Biochemist: The target is a putative pterin-4-alpha-carbinolamine dehydratase from an Actinomycetota bacterium.

Target sequence: MRYTPLDDEAARALPQLADWNIGDGSISREFQLRSFAVIADFVRDVISASDRLDHHPDIDIRYPNRVFIRVTTHAVGGLSTHDVELATEIDSISRRV

Starting nanobody: QVQLQESGGGLVQAGGSLRLSCAASGSILGIYLDGWYRQAPGKQRELLASIFGDGSLYYADSVKDRFTISRDNAKNTVYLQINSLKPEDTAVYYCNSVILQSDGRLRLYWGQGTQVTVSS

In silico complex, binder last:
């Protein structure tokens, strides 16, 4: 699979990443959900989307209702358009749960 | 290297319209995103509109009913039609582009800006 590398500066210009923190070749976002139980639904859907896109994030679950997600593309040592695609899908999932 | 050149700014009466242009020249293998921004004195630069390589659009809520972004791919030029102008729209307007380069990377380029001044 070929990844199209994307500088951090270019990533900051993307409206899809407006809610994401961008730095050091990665993007990250903390999601505050309605309850601890909703985390299970959110994480299940994130994992499913990650498998479908063949691109996987780091997921950190914090009681009572927070999930921290970090995405990067190790193959290019930074960001790629695949990170943007996954972040967009994760944002969409967060709006549905 | 890519260079972006804005044009079309100027002085206009409230209620008027302008069409801003942003022409790209240089090594352009593909356009991922074009965007228009503005910055008024003492304020942060604000994203107004974007058009992606596939033609999909983004508009900031503050301008979505008055501004229209479009692109002429044959000319590598992106436009911002700005209608029903108010004195509050007075700012320097900037374009930027995220463009695929020959090294296979997407890179960000900015223009120098064009002044829009709206008088009452």
């Amino acid at each position: 699979m070929r990844y199209t590398p994307l500088d951090d500066e270019a990533a900051r210009a993307l409206p899809q990443l407006a809610d994401w923190n961008i730095g050091d070749g990665s993007i990250s976002r903390e999601f505050q959900l309605r309850s601890f139980a909703v985390i299970a639904d959110f994480v299940r859907d994130v994992i499913s989307a990650s498998d479908r896109l063949d691109h996987h994030p780091d997921i950190d679950i914090r009681y009572p209702n927070r999930v921290f997600i970090r995405v990067t593309t190790h193959a290019v040592g930074g960001l790629s358009t695949h990170d943007v695609e996954l972040a967009t899908e994760i944002d969409s999932i967060s709006r549905r749960v | 290297q890519v260079q972006l050149q804005e044009s079309g700014g100027g002085l206009v009466q409230a209620g008027g319209s302008l069409r801003l242009s942003c022409a790209a020249s240089g090594s352009i293998l593909g356009i991922y995103l074009d965007g228009w921004y503005r910055q008024a004195p003492g304020k942060q630069r604000e994203l107004l509109a974007s058009i992606f390589g596939d033609g999909s659009l983004y508009y900031a809520d503050s301008v979505k009913d008055r501004f229209t972004i479009s692109r002429d791919n044959a000319k590598n030029t992106v436009y911002l039609q700005i209608n029903s102008l108010k004195p509050e729209d007075t700012a320097v307007y900037y374009c930027n582009s995220v463009i695929l380069q020959s090294d296979g990377r997407l890179r960000l380029y900015w223009g120098q800006g064009t002044q829009v001044t709206v008088s009452s």

Structural biologist: The complexes are computer models, and every binding outcome is predicted from them rather than measured.

Biochemist: The first round is p.Arg105Ile + p.Arg107Tyr + p.Leu108Lys, numbering sequentially along each chain. In the binder's CDR3 loop, Arg105 rests on target Pro5, the arginines form salt bridges with target Asp7, and Leu108 lies against target Glu9, Ala10 and Ala13. Would the variant bind any differently?

Structural biologist: Yes, far more weakly, by prediction. No reliable pose emerges. Removing the charges beside Asp7 and putting lysine against alanines could each hurt, but their effects can't be separated.

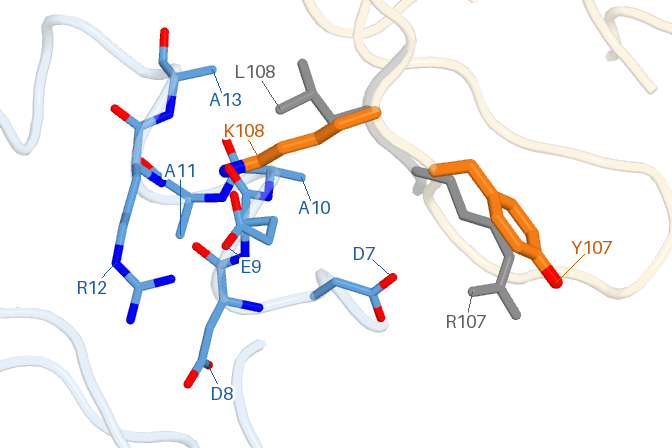
Binder substitutions p.Leu108Lys + p.Arg107Tyr are overlaid on the earlier pose near target Asp7, Glu9, Ala10 and Ala13, with old side chains gray, new ones orange and target residues blue. Dashes in these pictures mark polar contacts in a single prediction; the text counts only contacts that most of the models share.

Biochemist: Back on the starting design, does p.Leu108Met alone, at that same patch of target helix, leave binding unchanged?

Structural biologist: No, predicted binding drops sharply. Methionine keeps target Glu9 and Ala10 but misses Ala13. Since it is also hydrophobic, I suspect shape: a flexible, unbranched chain may sit poorly here.

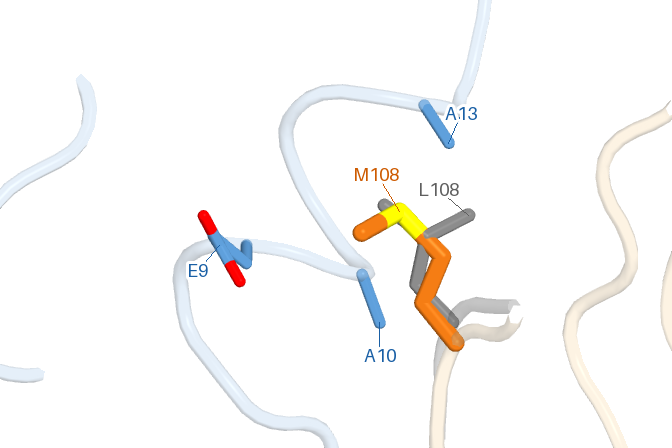
Binder p.Leu108Met is shown with target Glu9, Ala10 and Ala13.

Biochemist: Next is p.Arg105Ile + p.Leu106Gly + p.Leu108Val. Besides the contacts at 105 and 108, binder Leu106 packs against target Thr4 and Leu6, and its backbone hydrogen-bonds to that of Pro5. Does the binder attach better?

Structural biologist: No, it is predicted to attach less well. Gly106 keeps the backbone bond without the packing, Ile105 only grazes the target, and Val108 meets target Ala10, Ala13 and Leu14. The pose shifts, taking binder Tyr32 off target Leu14 and Thr81. Losing the Leu106 side chain may loosen the register, though that isn't isolated.

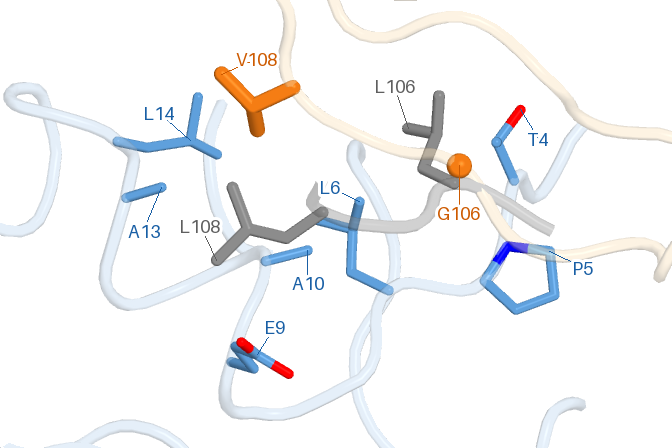
Binder p.Leu106Gly + p.Leu108Val are shown with target Thr4, Pro5, Leu6, Ala10, Ala13 and Leu14.

Biochemist: In CDR1, binder Leu33 touches target Leu14. If we make p.Leu33Tyr, do we lose affinity?

Structural biologist: No, the model has us gaining it, and this becomes the best design so far. Tyr33 packs on target Leu14 and Pro15 and hydrogen-bonds to the Ala13 backbone. Binder Leu106 also gains a backbone bond to target Asp7. The gain may reflect better overall seating more than any particular tyrosine contact.

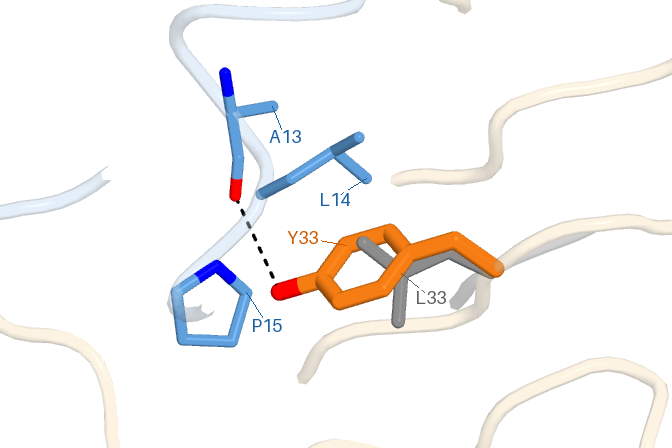
Binder p.Leu33Tyr is shown with target Ala13, Leu14 and Pro15.

Biochemist: Keeping Tyr33, take p.Tyr32Trp + p.Phe52Asn + p.Leu106Val. Binder Tyr32 lies on target Leu14 and Thr81, Phe52 in CDR2 on target Pro15 and Gln16, and Leu106 along target Thr4 to Asp7. Would binding differ?

Structural biologist: Yes, it is predicted to be much weaker, with no dependable pose. Tryptophan might be too bulky, or valine too short, but no single substitution can take the blame.

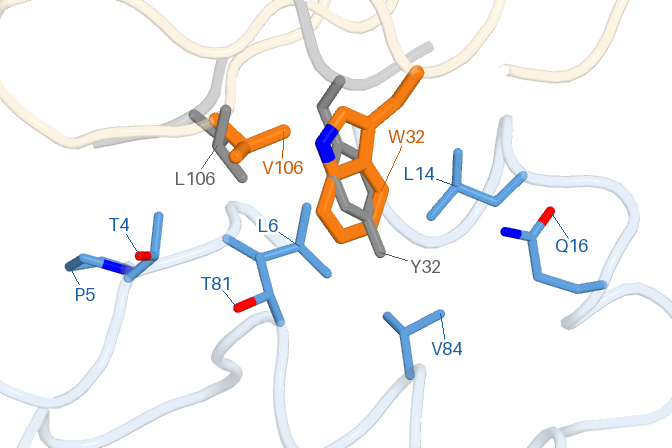
Binder p.Leu106Val + p.Tyr32Trp are shown with target Thr4, Pro5, Leu6, Leu14 and Thr81.

Biochemist: Does p.Tyr32Leu alone, replacing the ring against target Leu14 and Thr81, leave binding unchanged?

Structural biologist: No, computed binding falls steeply. Leu32 keeps Leu14 but loses Thr81, and binder Tyr33 loses its bond to target Ala13. Leucine probably lacks the reach to span this site.

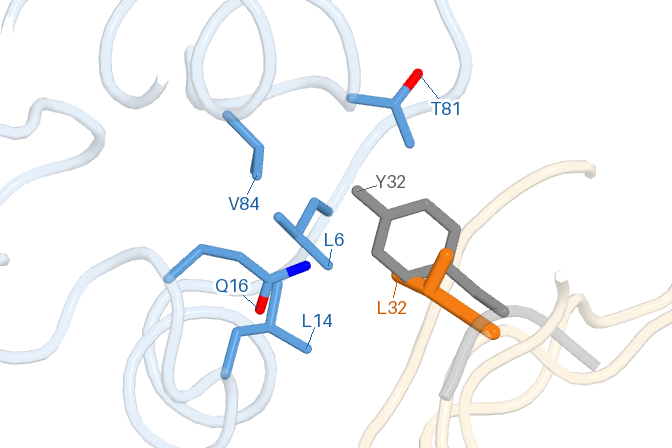
Binder p.Tyr32Leu is shown with target Leu6, Leu14, Gln16, Thr81 and Val84.

Biochemist: And p.Tyr32Phe, which removes only the hydroxyl from that ring? Is attachment better than with the best design so far?

Structural biologist: No, it is predicted to be poorer, though the drop is smaller than with leucine. Phe32 still packs on target Leu14 and Thr81, so the contacts don't explain the loss. I infer that both ring and hydroxyl contribute.

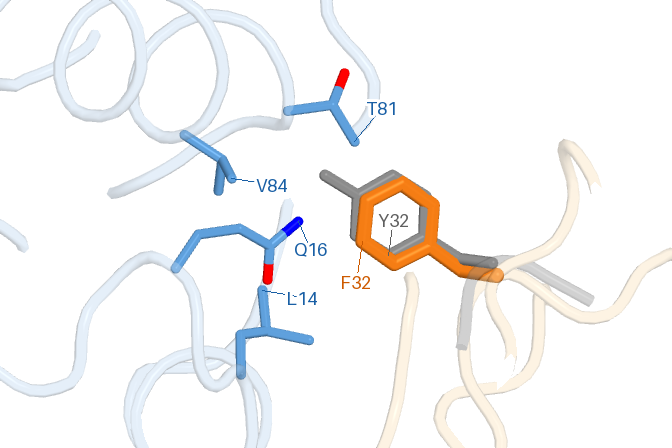
Binder p.Tyr32Phe is shown with target Leu14, Gln16, Thr81 and Val84.

Biochemist: Binder Tyr33 covers target Leu14 and Pro15 and bonds to the Ala13 backbone. Does p.Tyr33Ala cost us affinity?

Structural biologist: No, predicted affinity is about the same. Alanine merely brushes Leu14, while binder Tyr37 picks up a bond to the Ala13 backbone, perhaps compensating. So the ring looks dispensable, and the original leucine may simply have fitted awkwardly. Tyr33 stays.

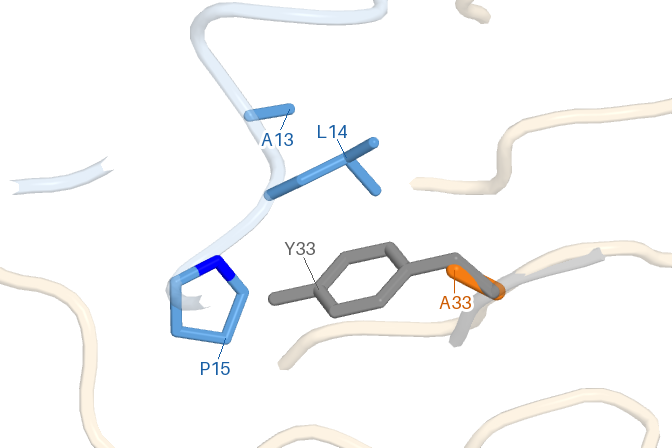
Binder p.Tyr33Ala is shown with target Ala13, Leu14 and Pro15.

Biochemist: Binder Arg105 rests on target Pro5 and pairs with Asp7. Would p.Arg105Met change binding?

Structural biologist: No, essentially not, in the prediction. Methionine lies along target Pro5, Leu6 and Asp7, and the bond from binder Tyr33 to target Ala13 disappears. Packing seems able to replace the salt bridge, perhaps because binder Arg107 still offers a charge. Arg105 stays for now.

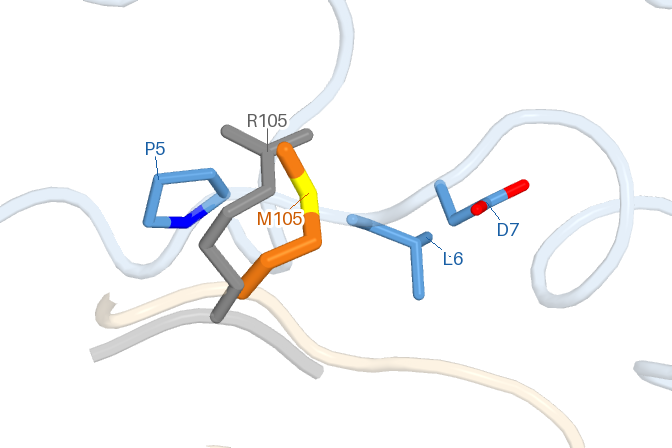
Binder p.Arg105Met is shown with target Pro5, Leu6 and Asp7.

Biochemist: Now p.Leu108Met with Tyr33 present, where the leucine again sits on target Glu9, Ala10 and Ala13. Is binding unchanged?

Structural biologist: No, modelled binding goes down a long way. Methionine again misses Ala13, and target Asp7 loses its backbone bond with binder Leu106 and its salt bridge with Arg107. A poor fit here may unsettle the neighbouring stretch of CDR3.

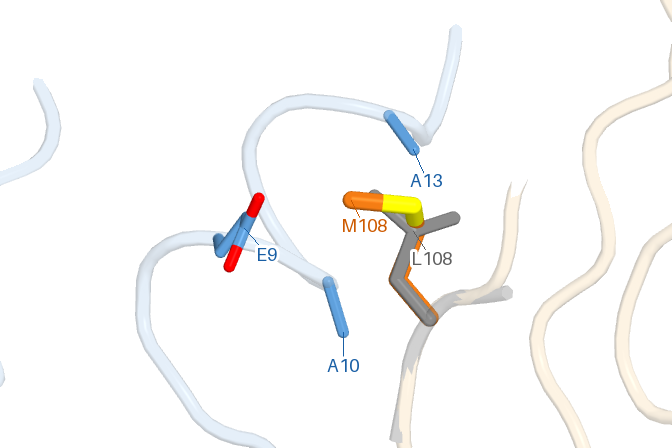
Binder p.Leu108Met, in the Tyr33 background, is shown with target Glu9, Ala10 and Ala13.

Biochemist: Consider p.Val98Ile + p.Arg105Ile + p.Leu108Val. In CDR3, Val98 touches target Ala10, Arg105 meets target Pro5 and Asp7, and Leu108 covers target Glu9, Ala10 and Ala13. Does the binder attach better?

Structural biologist: Yes, it is predicted to, and this is now the best design so far. Ile98 extends to target Leu14, Ile105 packs on Pro5 and Asp7, and Val108 on Glu9 and Ala10. Binder Arg107 adds packing on Asp7, while Tyr33 loses its bond to Ala13. Compact, branched side chains may fit well together, though the credit is shared. Valine also misses Ala13 here, so that alone can't explain methionine's result.

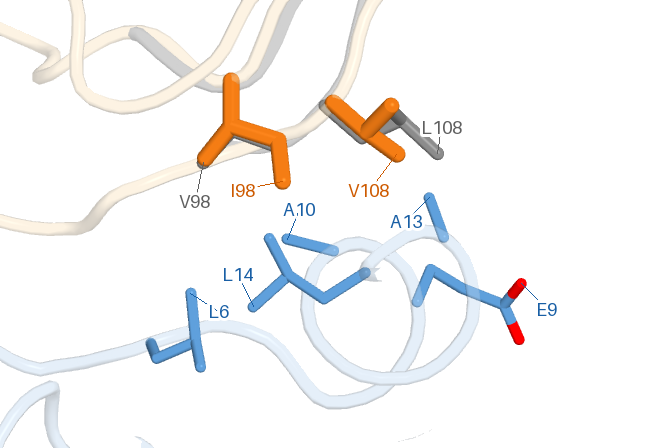
Binder p.Leu108Val + p.Val98Ile are shown with target Leu6, Glu9, Ala10, Ala13 and Leu14.

Biochemist: On that design, take p.Gly30Ser + p.Phe52Asn + p.Gln101Gly. Binder Phe52 now packs only on target Gln16, and the other positions make no consistent contact. Do we lose affinity?

Structural biologist: No, computed affinity rises, and all three enter the best design so far. Asn52 hardly reaches Gln16, and Ser30 and Gly101 stay off the target. Binder Leu100 gains packing on target Thr4, while Arg107 gives up its packing on Asp7. Glycine might let CDR3 bend more comfortably, but the contacts offer no clear explanation.

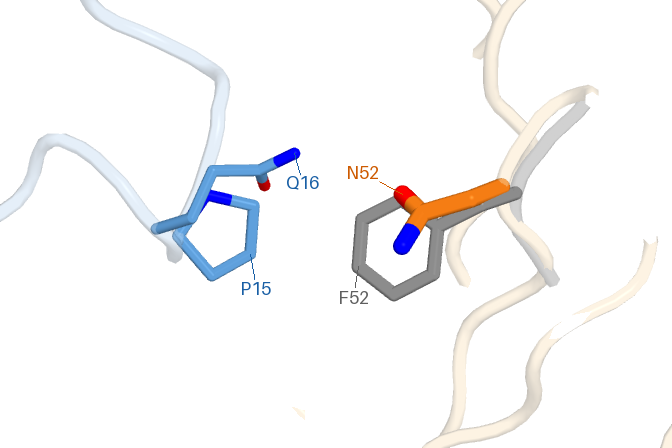
Binder p.Phe52Asn is shown with target Pro15 and Gln16.

Biochemist: Next comes p.Tyr32Phe + p.Ile98Leu + p.Leu106Met. Binder Tyr32 spans target Leu14 and Thr81, Ile98 spans Ala10 and Leu14, and Leu106 follows Thr4 to Asp7. Would these change binding?

Structural biologist: Yes, the prediction is far weaker binding, and no convincing pose is found. Phe32 was already unfavourable alone, and reshaping the other side chains may compound that, however conservative the swaps look.

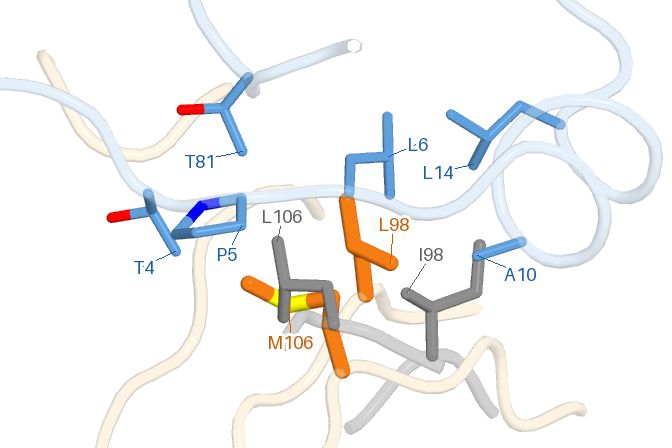
Binder p.Leu106Met + p.Ile98Leu are shown with target Thr4, Pro5, Leu6, Ala10 and Leu14.

Biochemist: What about p.Tyr32His + p.Asn96Lys + p.Val108Phe? Binder Tyr32 has its usual partners, Asn96 at the base of CDR3 grazes target Ala13, and in this design Val108 contacts target Glu9, Ala10 and Ala13. Does binding stay level?

Structural biologist: No, predicted binding falls greatly, and the binder takes a different pose. His32 makes a backbone hydrogen bond with target Thr4, Lys96 pairs with target Glu85, and Phe108 lies on target Val84 and Glu85. These new contacts apparently don't make up for the original fit.

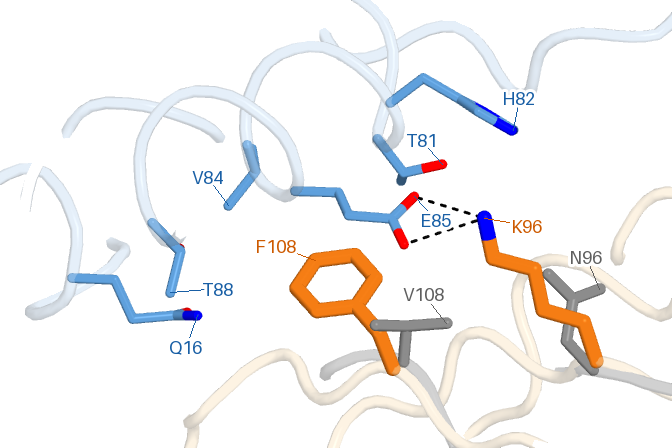
Binder p.Val108Phe + p.Asn96Lys are shown near target Val84 and Glu85, with the old binder overlaid on the new pose.

Biochemist: Take p.Tyr33Phe + p.Ile98Pro + p.Leu106Asn. Binder Tyr33 packs on target Leu14 and Pro15, Ile98 on Ala10 and Leu14, and Leu106 on Thr4 and Leu6 beside its backbone bonds. Is attachment improved?

Structural biologist: No, it is expected to be much poorer, and the model gives no trustworthy pose. Proline could distort CDR3, and asparagine puts a polar group against target Leu6. Those seem likelier causes than Phe33, since that position tolerated alanine.

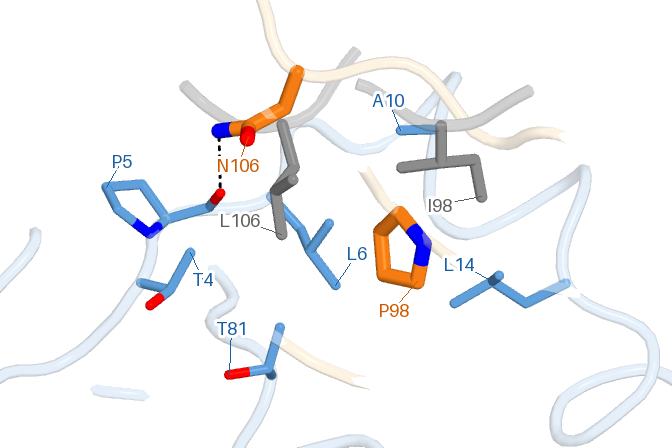
Binder p.Leu106Asn + p.Ile98Pro are shown with target Thr4, Pro5, Leu6, Ala10 and Leu14.

Biochemist: Binder Ile98 sits on target Ala10 and Leu14, Gly104 skims target Pro5, and Ile105 packs on Pro5 and Asp7. With p.Ile98Phe + p.Gly104Val + p.Ile105Tyr, do we lose affinity?

Structural biologist: Yes, predicted affinity falls heavily. Phe98 adds target Ala13, Tyr105 adds Leu6, and Val104 still only skims Pro5. Yet binder Tyr33 leaves target Leu14, and Leu100 and Leu106 leave Thr4. The extra bulk may prop the surfaces apart.

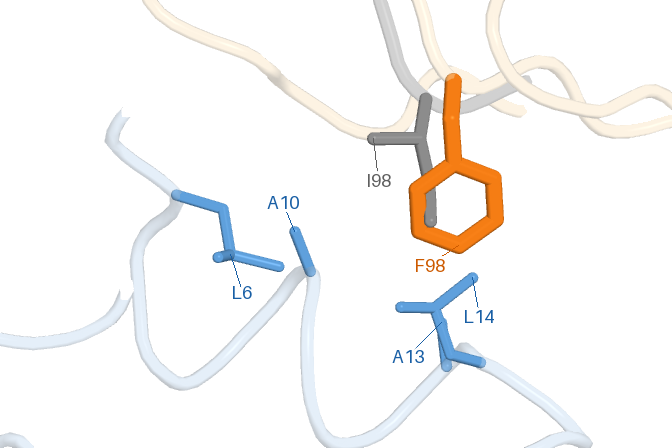
Binder p.Ile98Phe is shown with target Leu6, Ala10, Ala13 and Leu14.

Biochemist: Binder Asp34 in CDR1 and Gly53 and Leu57 in CDR2 make no lasting contact with the target. Would p.Asp34Ser + p.Gly53Ser + p.Leu57Thr make binding any different?

Structural biologist: No, it is predicted to be much the same. The replacements also stay clear of the target, which probably explains it, and they aren't carried forward.

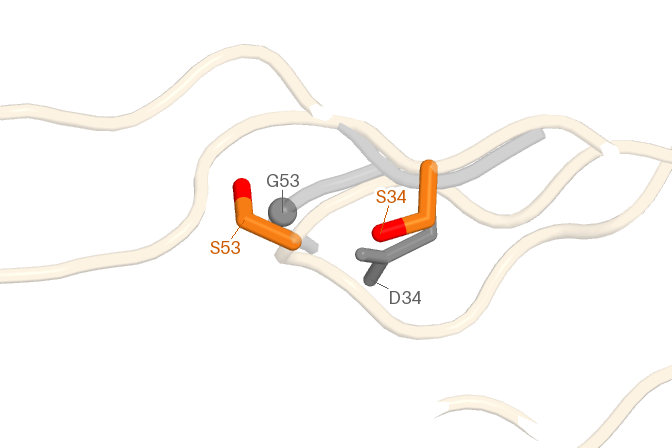
Binder p.Gly53Ser + p.Asp34Ser are shown, with no target residue close enough to draw.

Biochemist: Which design is best overall?

Structural biologist: The one from round twelve, carrying p.Gly30Ser + p.Leu33Tyr + p.Phe52Asn + p.Val98Ile + p.Gln101Gly + p.Arg105Ile + p.Leu108Val. It is predicted to bind far better than the starting design, with a confidently modelled interface.

Final sequence: QVQLQESGGGLVQAGGSLRLSCAASGSILSIYYDGWYRQAPGKQRELLASINGDGSLYYADSVKDRFTISRDNAKNTVYLQINSLKPEDTAVYYCNSIILGSDGILRVYWGQGTQVTVSS

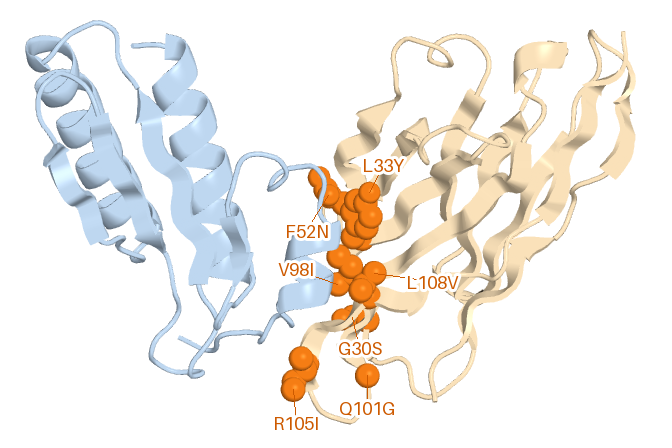
The whole final complex is shown with the target pale blue, the binder pale orange and side chains that differ from the start as orange spheres.

Biochemist: So what does this target want from a binder?

Structural biologist: The predictions favor a close, largely hydrophobic fit along target Thr4 to Pro15. Binder Leu106 runs beside the target's early loop, packing on Thr4 and Leu6 with backbone bonds to Pro5 and Asp7. Leu100 adds packing on Thr4, and Arg107 supplies a salt bridge to Asp7. Every variant replacing Leu106 or Arg107 fares worse, although always with other substitutions present.

Against the target's helix and adjoining Leu14, they favor branched aliphatic side chains: isoleucine at binder position 98, and valine or leucine at 108. Position 32 wants tyrosine, spanning target Leu14 and Thr81. There is more freedom at 105, where methionine or isoleucine can pack in place of arginine, and at 33, where tyrosine joins framework Leu47 on target Pro15 but alanine does about as well. Position 52 needs no aromatic ring in the final setting.

The clearest things to avoid are methionine at 108 and leucine or phenylalanine at 32. Combined substitutions also argue against large rings at 98 or 108, lysine at 108 and proline at 98. In these models, extra contacts count for little when they displace the existing fit.